The binder in this study, a nanobody, covered a largely helical surface of a type II toxin-antitoxin system RelE/ParE family toxin. Leucines and alanines formed a nonpolar patch on this surface, bordered by arginines and acidic residues.

Target sequence: MSQIRYNNTTNWKIIYFSESVQQEILVMPAGFLARYLRYSDRMEVFGPDLGMPHTRAMGEGLFELRLKATEGIARVFYCTVDGKKIVVLHQFIKKTGKTPSREFETARRRMREVKKNANTQRT

Starting nanobody: QVQLQESGGGLVQPGGSLRLSCIASGRTSSIDIMGWFRQVPGKERTFVSGILLGSGSKYYVNSVKGRFTISRDRAKNTVYLQMNSLKPEDTAVYYCAAFDDDDDQYYWGQGTQVTVSS

Co-folded model of the target and the binder:
């Protein structure tokens, strides 16, 4: 009996809050950028939650991608909207072991804006 | 233990084209990303384009999108950068990079000069 092979090409689409957010990611040190590209590629196939230690669900549809490289530690925040879309909201490079609250606030503010725009298009 | 060798740089007029090649040799089995960075004297290397060797997904910095095309030849362990519609701002040393998933390191070639001048 032959094995059935499944082609699970369900693709999520990664988009950015702004061109500025995308540019900030592409100019990260090479180690962070390489890991971002690897994990974003996986997210397009498997969705936003790749699981610890790579991603963390933060509640209310907000997610954190955790980048650890020889250059240090970086975080990328993103959310989901209807239609299998992942919206990259904010990134920063950690200088300490603790994420400053303003980084979380920036990500949450941008998430609210993204979700407000999605609701406007429905109406 | 990965060696990268770039070729294809040179002098070209604005609007012209060049094709860069990068051959990877040595312990290449765990390389999952290859790409191109460029450096202007006195500045840090900056990302230009990358390709994930498994999925074939391609990435470009906005300033080269639509003008540059990255590609690969798996059989030859070679990555190419087709550079069209070249501008003076593209003048830089271009470095091939490879990221190794096993040792969490990236490797650089020696660089190849691209000069776009009237």
């Amino acid at each position: 009996m032959s094995q059935i092979r499944y082609n699970n090409t369900t693709n999520w689409k990664i988009i950015y809050f702004s061109e500025s957010v995308q540019q900030e990611i592409l100019v990260m040190p090479a180690g962070f950028l390489a890991r971002y590209l690897r994990y974003s590629d996986r997210m397009e196939v498997f969705g936003p939650d790749l699981g610890m230690p790579h991603t963390r669900a933060m509640g209310e549809g907000l997610f954190e991608l955790r980048l650890k490289a020889t250059e240090g530690i970086a975080r990328v925040f993103y959310c989901t909207v209807d239609g299998k879309k992942i919206v990259v909201l904010h990134q920063f490079i950690k200088k300490t072991g603790k994420t400053p609250s303003r980084e979380f606030e920036t990500a949450r503010r941008r998430m609210r804006e993204v979700k407000k725009n999605a609701n406007t298009q429905r109406t | 233990q990965v060696q990268l060798q770039e070729s294809g740089g040179g002098l070209v007029q604005p609007g012209g084209s060049l094709r860069l090649s990068c051959i990877a040799s040595g312990r290449t089995s765990s390389i999952d990303i290859m790409g191109w960075f460029r450096q202007v004297p006195g500045k840090e290397r900056t990302f230009v384009s990358g390709i994930l060797l498994g999925s074939g997904s391609k990435y470009y910095v906005n300033s080269v999108k639509g003008r540059f095309t990255i590609s690969r030849d798996r059989a030859k362990n070679t990555v190419y950068l087709q550079m069209n519609s070249l501008k003076p701002e593209d003048t830089a040393v271009y470095y091939c990079a490879a990221f190794d998933d096993d040792d969490d390191q990236y490797y650089w070639g020696q660089g190849t000069q691209v000069t776009v001048s009237s």

All structures and binding effects described here were predicted by computation, and none was measured. Residues are numbered sequentially along each chain, without an antibody numbering scheme.

## Candidate 1: F99E

Phe99, in the binder's CDR3, rested against the target's Ala34. Replacing it with glutamate was predicted to be strongly deleterious. No reliable binding geometry emerged, perhaps because a carboxylate is costly to bury against a methyl group.

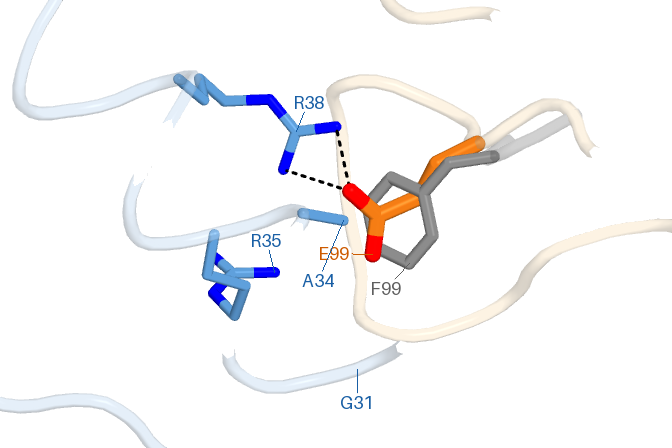
F99E is shown near the target's Ala34, Arg35 and Arg38, with the old side chain gray, the new one orange and target residues blue. Each close-up shows one of several predicted models, with close polar atoms joined by dashes; only those that persist from model to model count as bonds in the text.

## Candidate 2: L52Y

In CDR2, the binder's Leu52 lay against the target's Leu37 and Asp41. With tyrosine there, the candidate ranked far below the starting design. The binder could not be placed with confidence, and the large, rigid ring may have been too much for the available space.

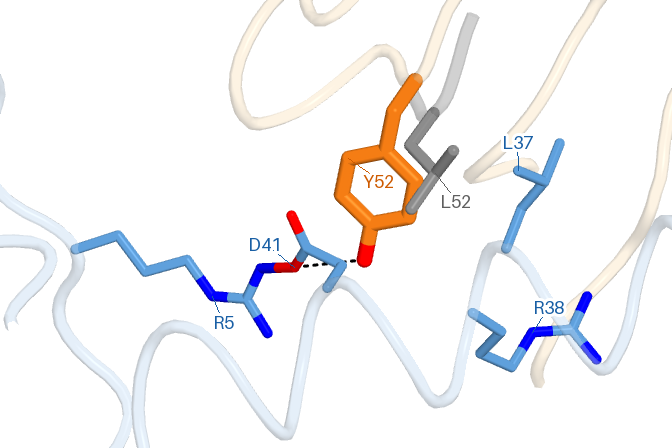
L52Y is shown with the target's Leu37, Arg38 and Asp41.

## Candidate 3: I33E

This replacement put glutamate in place of Ile33, a CDR1 residue that also touched the target's Ala34. It underperformed badly in silico and left the arrangement of the complex uncertain. As at binder position 99, the likely problem was a charge facing nonpolar surface.

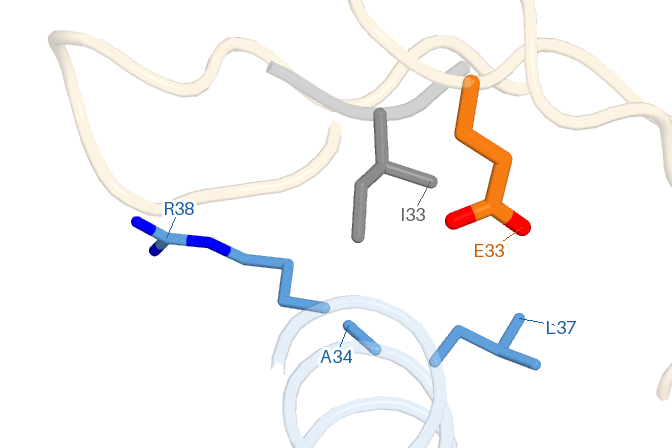
I33E is shown with the target's Ala34, Leu37 and Arg38.

## Candidate 4: L52E and D101E

The binder's Leu52, which contacted the target's Leu37 and Asp41, became glutamate. So did its Asp101, a CDR3 residue forming a salt bridge with the target's Arg38. The pair was predicted to impair binding severely, and no dependable complex was obtained. Repulsion between the new Glu52 and the target's Asp41 is plausible, although neither replacement was tested alone.

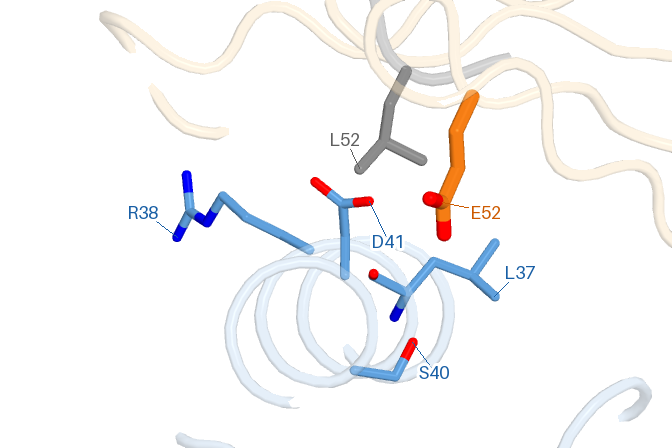
L52E is shown with the target's Leu37, Arg38, Ser40 and Asp41.

## Candidate 5: D101Y

Here the binder's Asp101, the partner of the target's Arg38, became tyrosine. The replacement was predicted to be neutral, and the starting design was retained. Tyr101 only grazed the arginine, suggesting that the lost salt bridge had contributed little. Exposed ion pairs often do, since water competes for both charges.

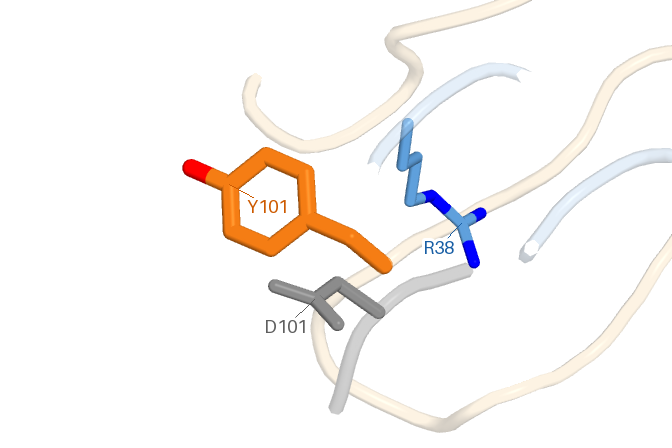
D101Y is shown with the target's Arg38.

## Candidate 6: L52M and Q105K

Methionine replaced the binder's Leu52, beside the target's Leu37 and Asp41, while lysine replaced Gln105, a CDR3 residue with no persistent target contact. This candidate outperformed the starting design in silico and became the best design so far, carrying both replacements forward.

Met52 kept the leucine's contacts and also reached the target's Arg38, whereas Lys105 found no steady partner. A flexible, unbranched side chain may have followed the helix surface more closely, but the two replacements were never separated, so neither can be given the credit.

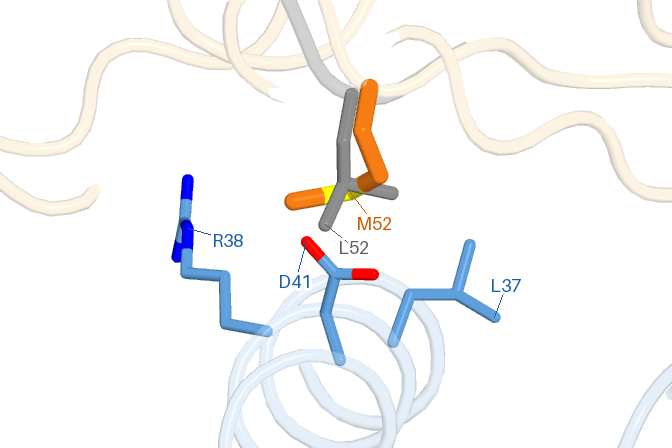
L52M is shown with the target's Leu37, Arg38 and Asp41.

## Candidate 7: M52Y and D104E

The binder's Met52, lying across the target's Leu37, Arg38 and Asp41, became tyrosine. In CDR3, Asp104, which formed a salt bridge with the target's Arg35, was lengthened to glutamate. The candidate ranked much lower than the best design so far, with no trustworthy placement on the target. Tyr52 alone had done the same in candidate 2, so it may suffice as an explanation, leaving the effect of Glu104 unknown.

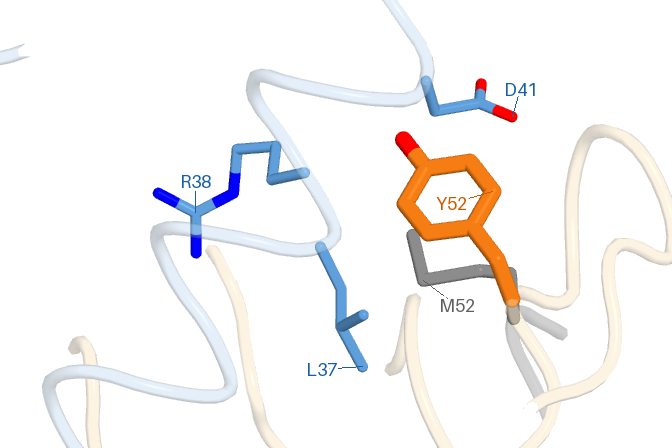
M52Y is shown with the target's Leu37, Arg38 and Asp41.

## Candidate 8: Y106M

Tyr106, in the binder's CDR3, covered the target's Ala30 and Gly31 and hydrogen-bonded to its Glu71. Methionine at this position was predicted to be beneficial, and the candidate became the best design so far.

Met106 retained only the Ala30 contact, but other binder residues gained partners. Phe99 reached the target's Arg35, Asp104 formed a backbone hydrogen bond with that arginine, and Asp101 paired with the target's Arg42. Meanwhile, the binder's Met52 and Val61 lost touch with the target's Arg38 and Leu26, respectively. Removing the ring may have let CDR3 settle more favorably against the helix.

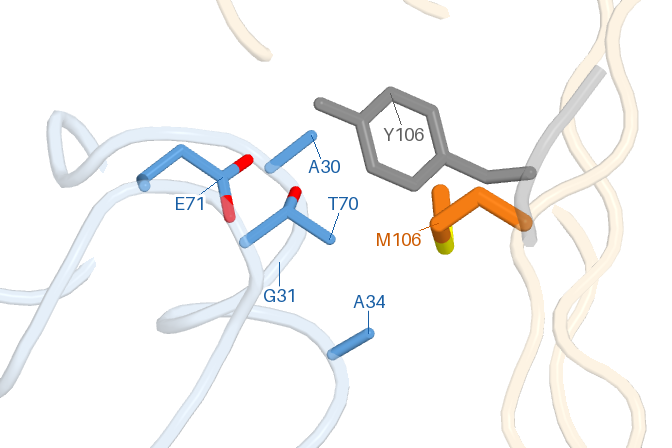
Y106M is shown with the target's Ala30, Gly31, Ala34 and Glu71.

## Candidate 9: F99K and D101S

The binder's Phe99, now touching the target's Ala34, Arg35 and Arg38, became lysine. Its Asp101, paired with the target's Arg38 and Arg42, became serine. Together they were predicted to impair binding.

Lys99 still met Ala34 but brought a positive charge close to Arg35, and Ser101 hardly reached Arg38. The binder's Ile33 also lost contact with Arg38, and its Asp104 lost the backbone hydrogen bond to Arg35. Repulsion and lost ion pairs may both have contributed.

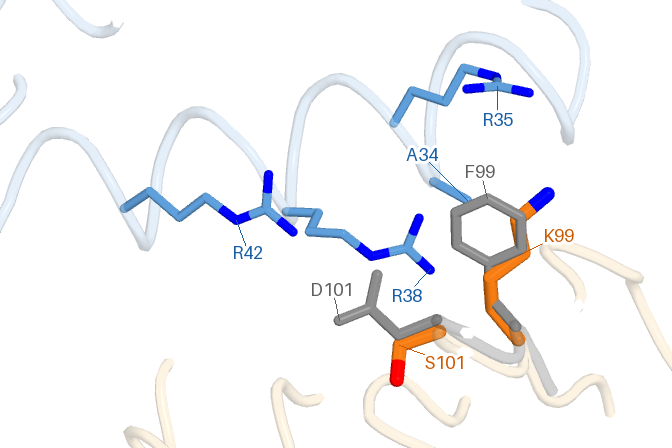
F99K and D101S are shown with the target's Ala34, Arg35, Arg38 and Arg42.

## Candidate 10: F99Q and D101K

The same binder residues, Phe99 over the target's Ala34, Arg35 and Arg38, and Asp101 against Arg38 and Arg42, became glutamine and lysine. In silico, this combination underperformed by a wide margin.

Gln99 kept only Ala34, and Lys101 merely brushed Arg38. The binder's Asp104 lost its backbone hydrogen bond to Arg35 and its salt bridge to Arg38, while the framework's Asn62 lost a hydrogen bond to the target's Glu19. A polar group over the alanine and a positive charge near the arginines were probably both unfavorable, though their shares are unknown.

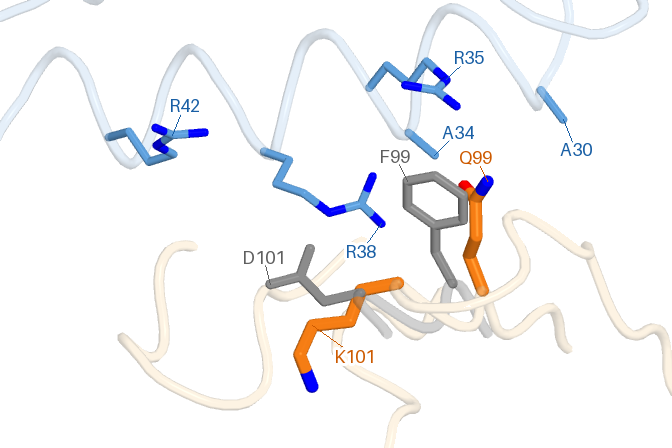
F99Q and D101K are shown with the target's Ala34, Arg35, Arg38 and Arg42.

## Candidate 11: S57N

Ser57, in the binder's CDR2, made only marginal contact with the target's Asp41 and Glu44 at this stage. Asparagine was predicted to improve binding and was carried into the best design so far. Asn57 hydrogen-bonded to both acids, and the binder's Asn62 came to rest against the target's Glu19. The longer side chain probably brought its amide donor within reach of carboxylates that serine had engaged poorly.

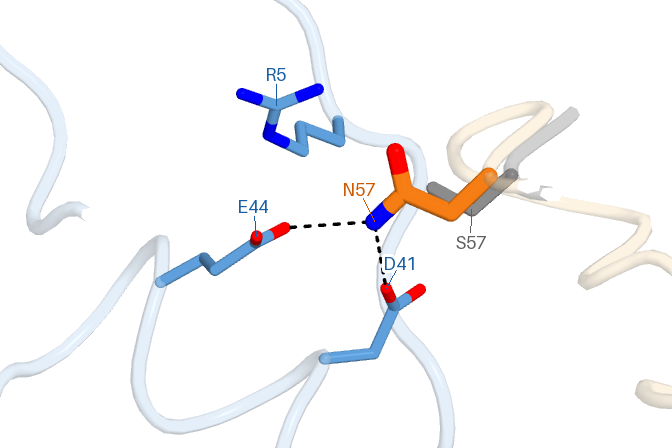
S57N is shown with the target's Asp41 and Glu44.

## Candidate 12: D32R and D102Q

The binder's Asp32, a CDR1 residue ion-paired with the target's Arg38, became arginine, and Asp102, a CDR3 residue without a stable target contact, became glutamine. The ranking was essentially unchanged, and neither replacement was kept. Neither new side chain held on to the target, and the binder's Met106 lost contact with the target's Ala30. The Asp32 salt bridge appeared dispensable, perhaps because Arg38 had other acidic partners.

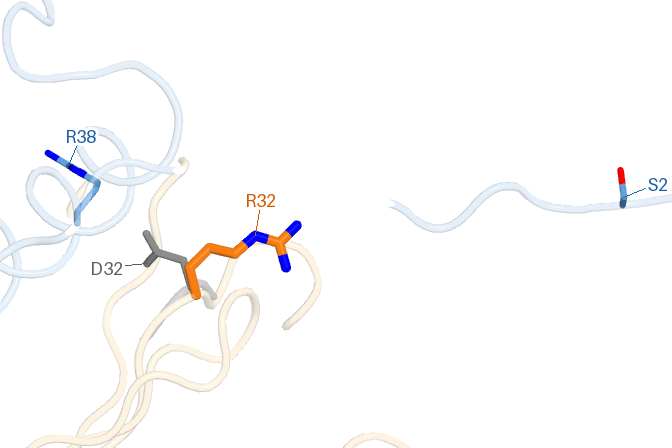
D32R is shown with the target's Ser2 and Arg38.

## Candidate 13: M52F

Phenylalanine replaced the binder's Met52, which now lay against the target's Leu37 and Asp41. The predicted effect was strongly deleterious. Phe52 touched both residues and Arg38 as well, so the contacts alone do not explain the result. Together with the tyrosine candidates, it suggested that this site accommodated aromatic rings poorly.

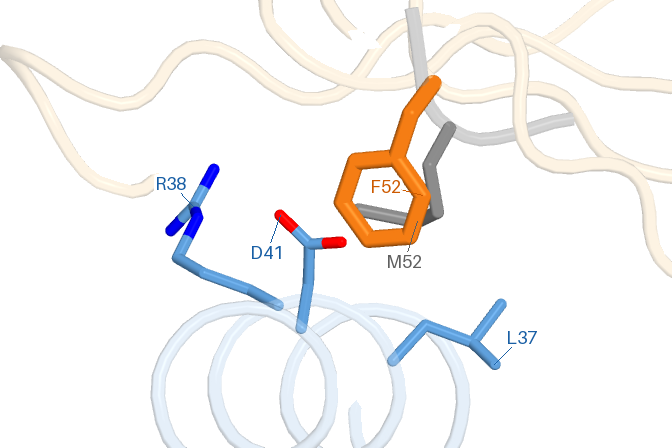
M52F is shown with the target's Leu37, Arg38 and Asp41.

## Candidate 14: Y59L

Tyr59, in the binder's CDR2, spanned the target's Leu26 and Leu37. The leucine variant ranked lower than the best design so far. Leu59 reached only Leu37, and although the binder's Ile33 gained contact with that residue, its Met106 lost the target's Ala30. The smaller side chain probably covered too little of the nonpolar patch.

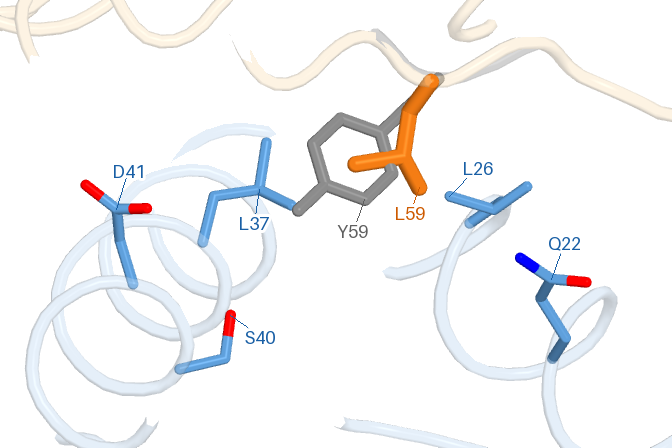
Y59L is shown with the target's Leu26 and Leu37.

## Candidate 15: F99P

Proline replaced the binder's Phe99, which contacted the target's Ala34, Arg35 and Arg38. The change was neutral in silico and was not adopted.

Pro99 kept Ala34 and Arg38. The binder's Asp101 lost its contacts with Arg38 and Arg42, but Asp100 gained a backbone hydrogen bond to Arg38, and Ile33 reached the target's Leu37. Unlike glutamate, lysine or glutamine, proline kept position 99 nonpolar, which may explain why it was tolerated.

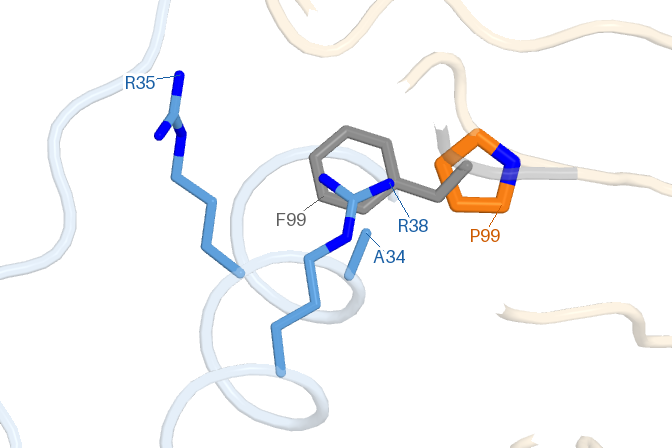
F99P is shown with the target's Ala34, Arg35 and Arg38.

## Candidate 16: D102N

The binder's Asp102, which had no lasting contact with the target, became asparagine. Predicted binding stayed about the same, and the replacement was not retained. Asn102 likewise found no steady partner, consistent with a position that contributed little to the interface.

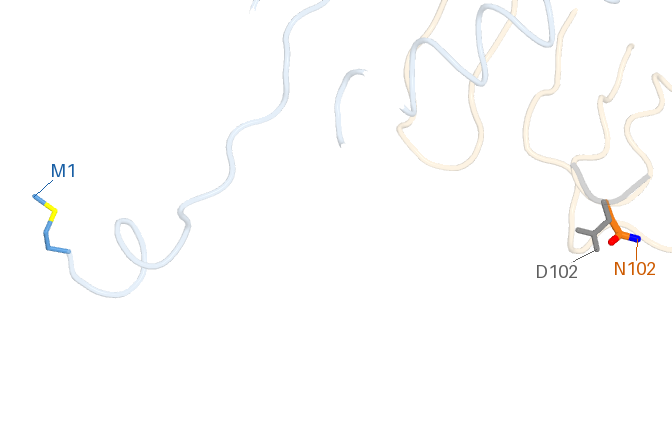
D102N is shown with the target's Met1.

## What the target wants from a binder

The best design overall was candidate 11, carrying L52M, S57N, Q105K and Y106M. It ranked far higher than the starting design, and its interface was predicted with confidence.

Final nanobody: QVQLQESGGGLVQPGGSLRLSCIASGRTSSIDIMGWFRQVPGKERTFVSGIMLGSGNKYYVNSVKGRFTISRDRAKNTVYLQMNSLKPEDTAVYYCAAFDDDDDKMYWGQGTQVTVSS

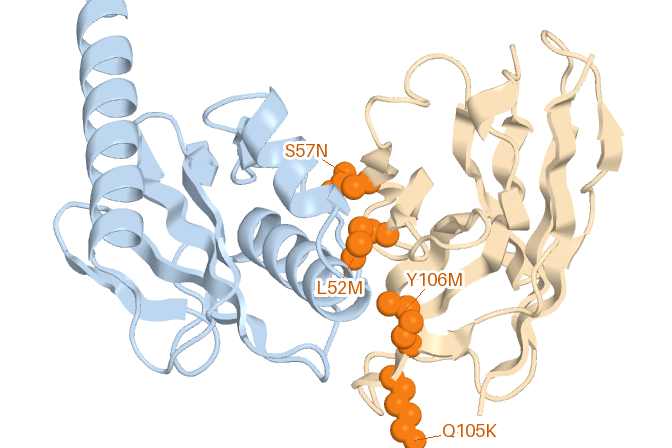
The final complex is shown with the target pale blue, the binder pale orange and the side chains that differ from the start as orange spheres.

The predictions favored nonpolar cover for the target's Leu26, Ala30, Leu33, Ala34 and Leu37. On the binder, this meant isoleucine at 33, phenylalanine or proline at 99, tyrosine over leucine at 59, and methionine over tyrosine at 106. Position 52 suited a nonaromatic, hydrophobic side chain, with methionine present in the best design. The framework's Phe37, Phe47 and Trp108 completed the patch but were never varied.

Around that patch, the predictions favored hydrogen-bond donors toward the target's Asp41 and Glu44, notably the binder's Asn57. The binder's untested Ser55 also bonded to Asp41, and its Asn62 to the target's Glu19 and Gln23. Binder aspartates 32, 101 and 104 faced the target's arginines, although the salt bridges from 32 and 101 could each be lost with little predicted cost, and position 102 appeared permissive.

The predictions argued against aromatic rings at binder position 52 and glutamate at 33 or 99. On the weaker evidence of paired replacements, they also disfavored glutamate at 52, lysine or glutamine at 99, and lysine at 101.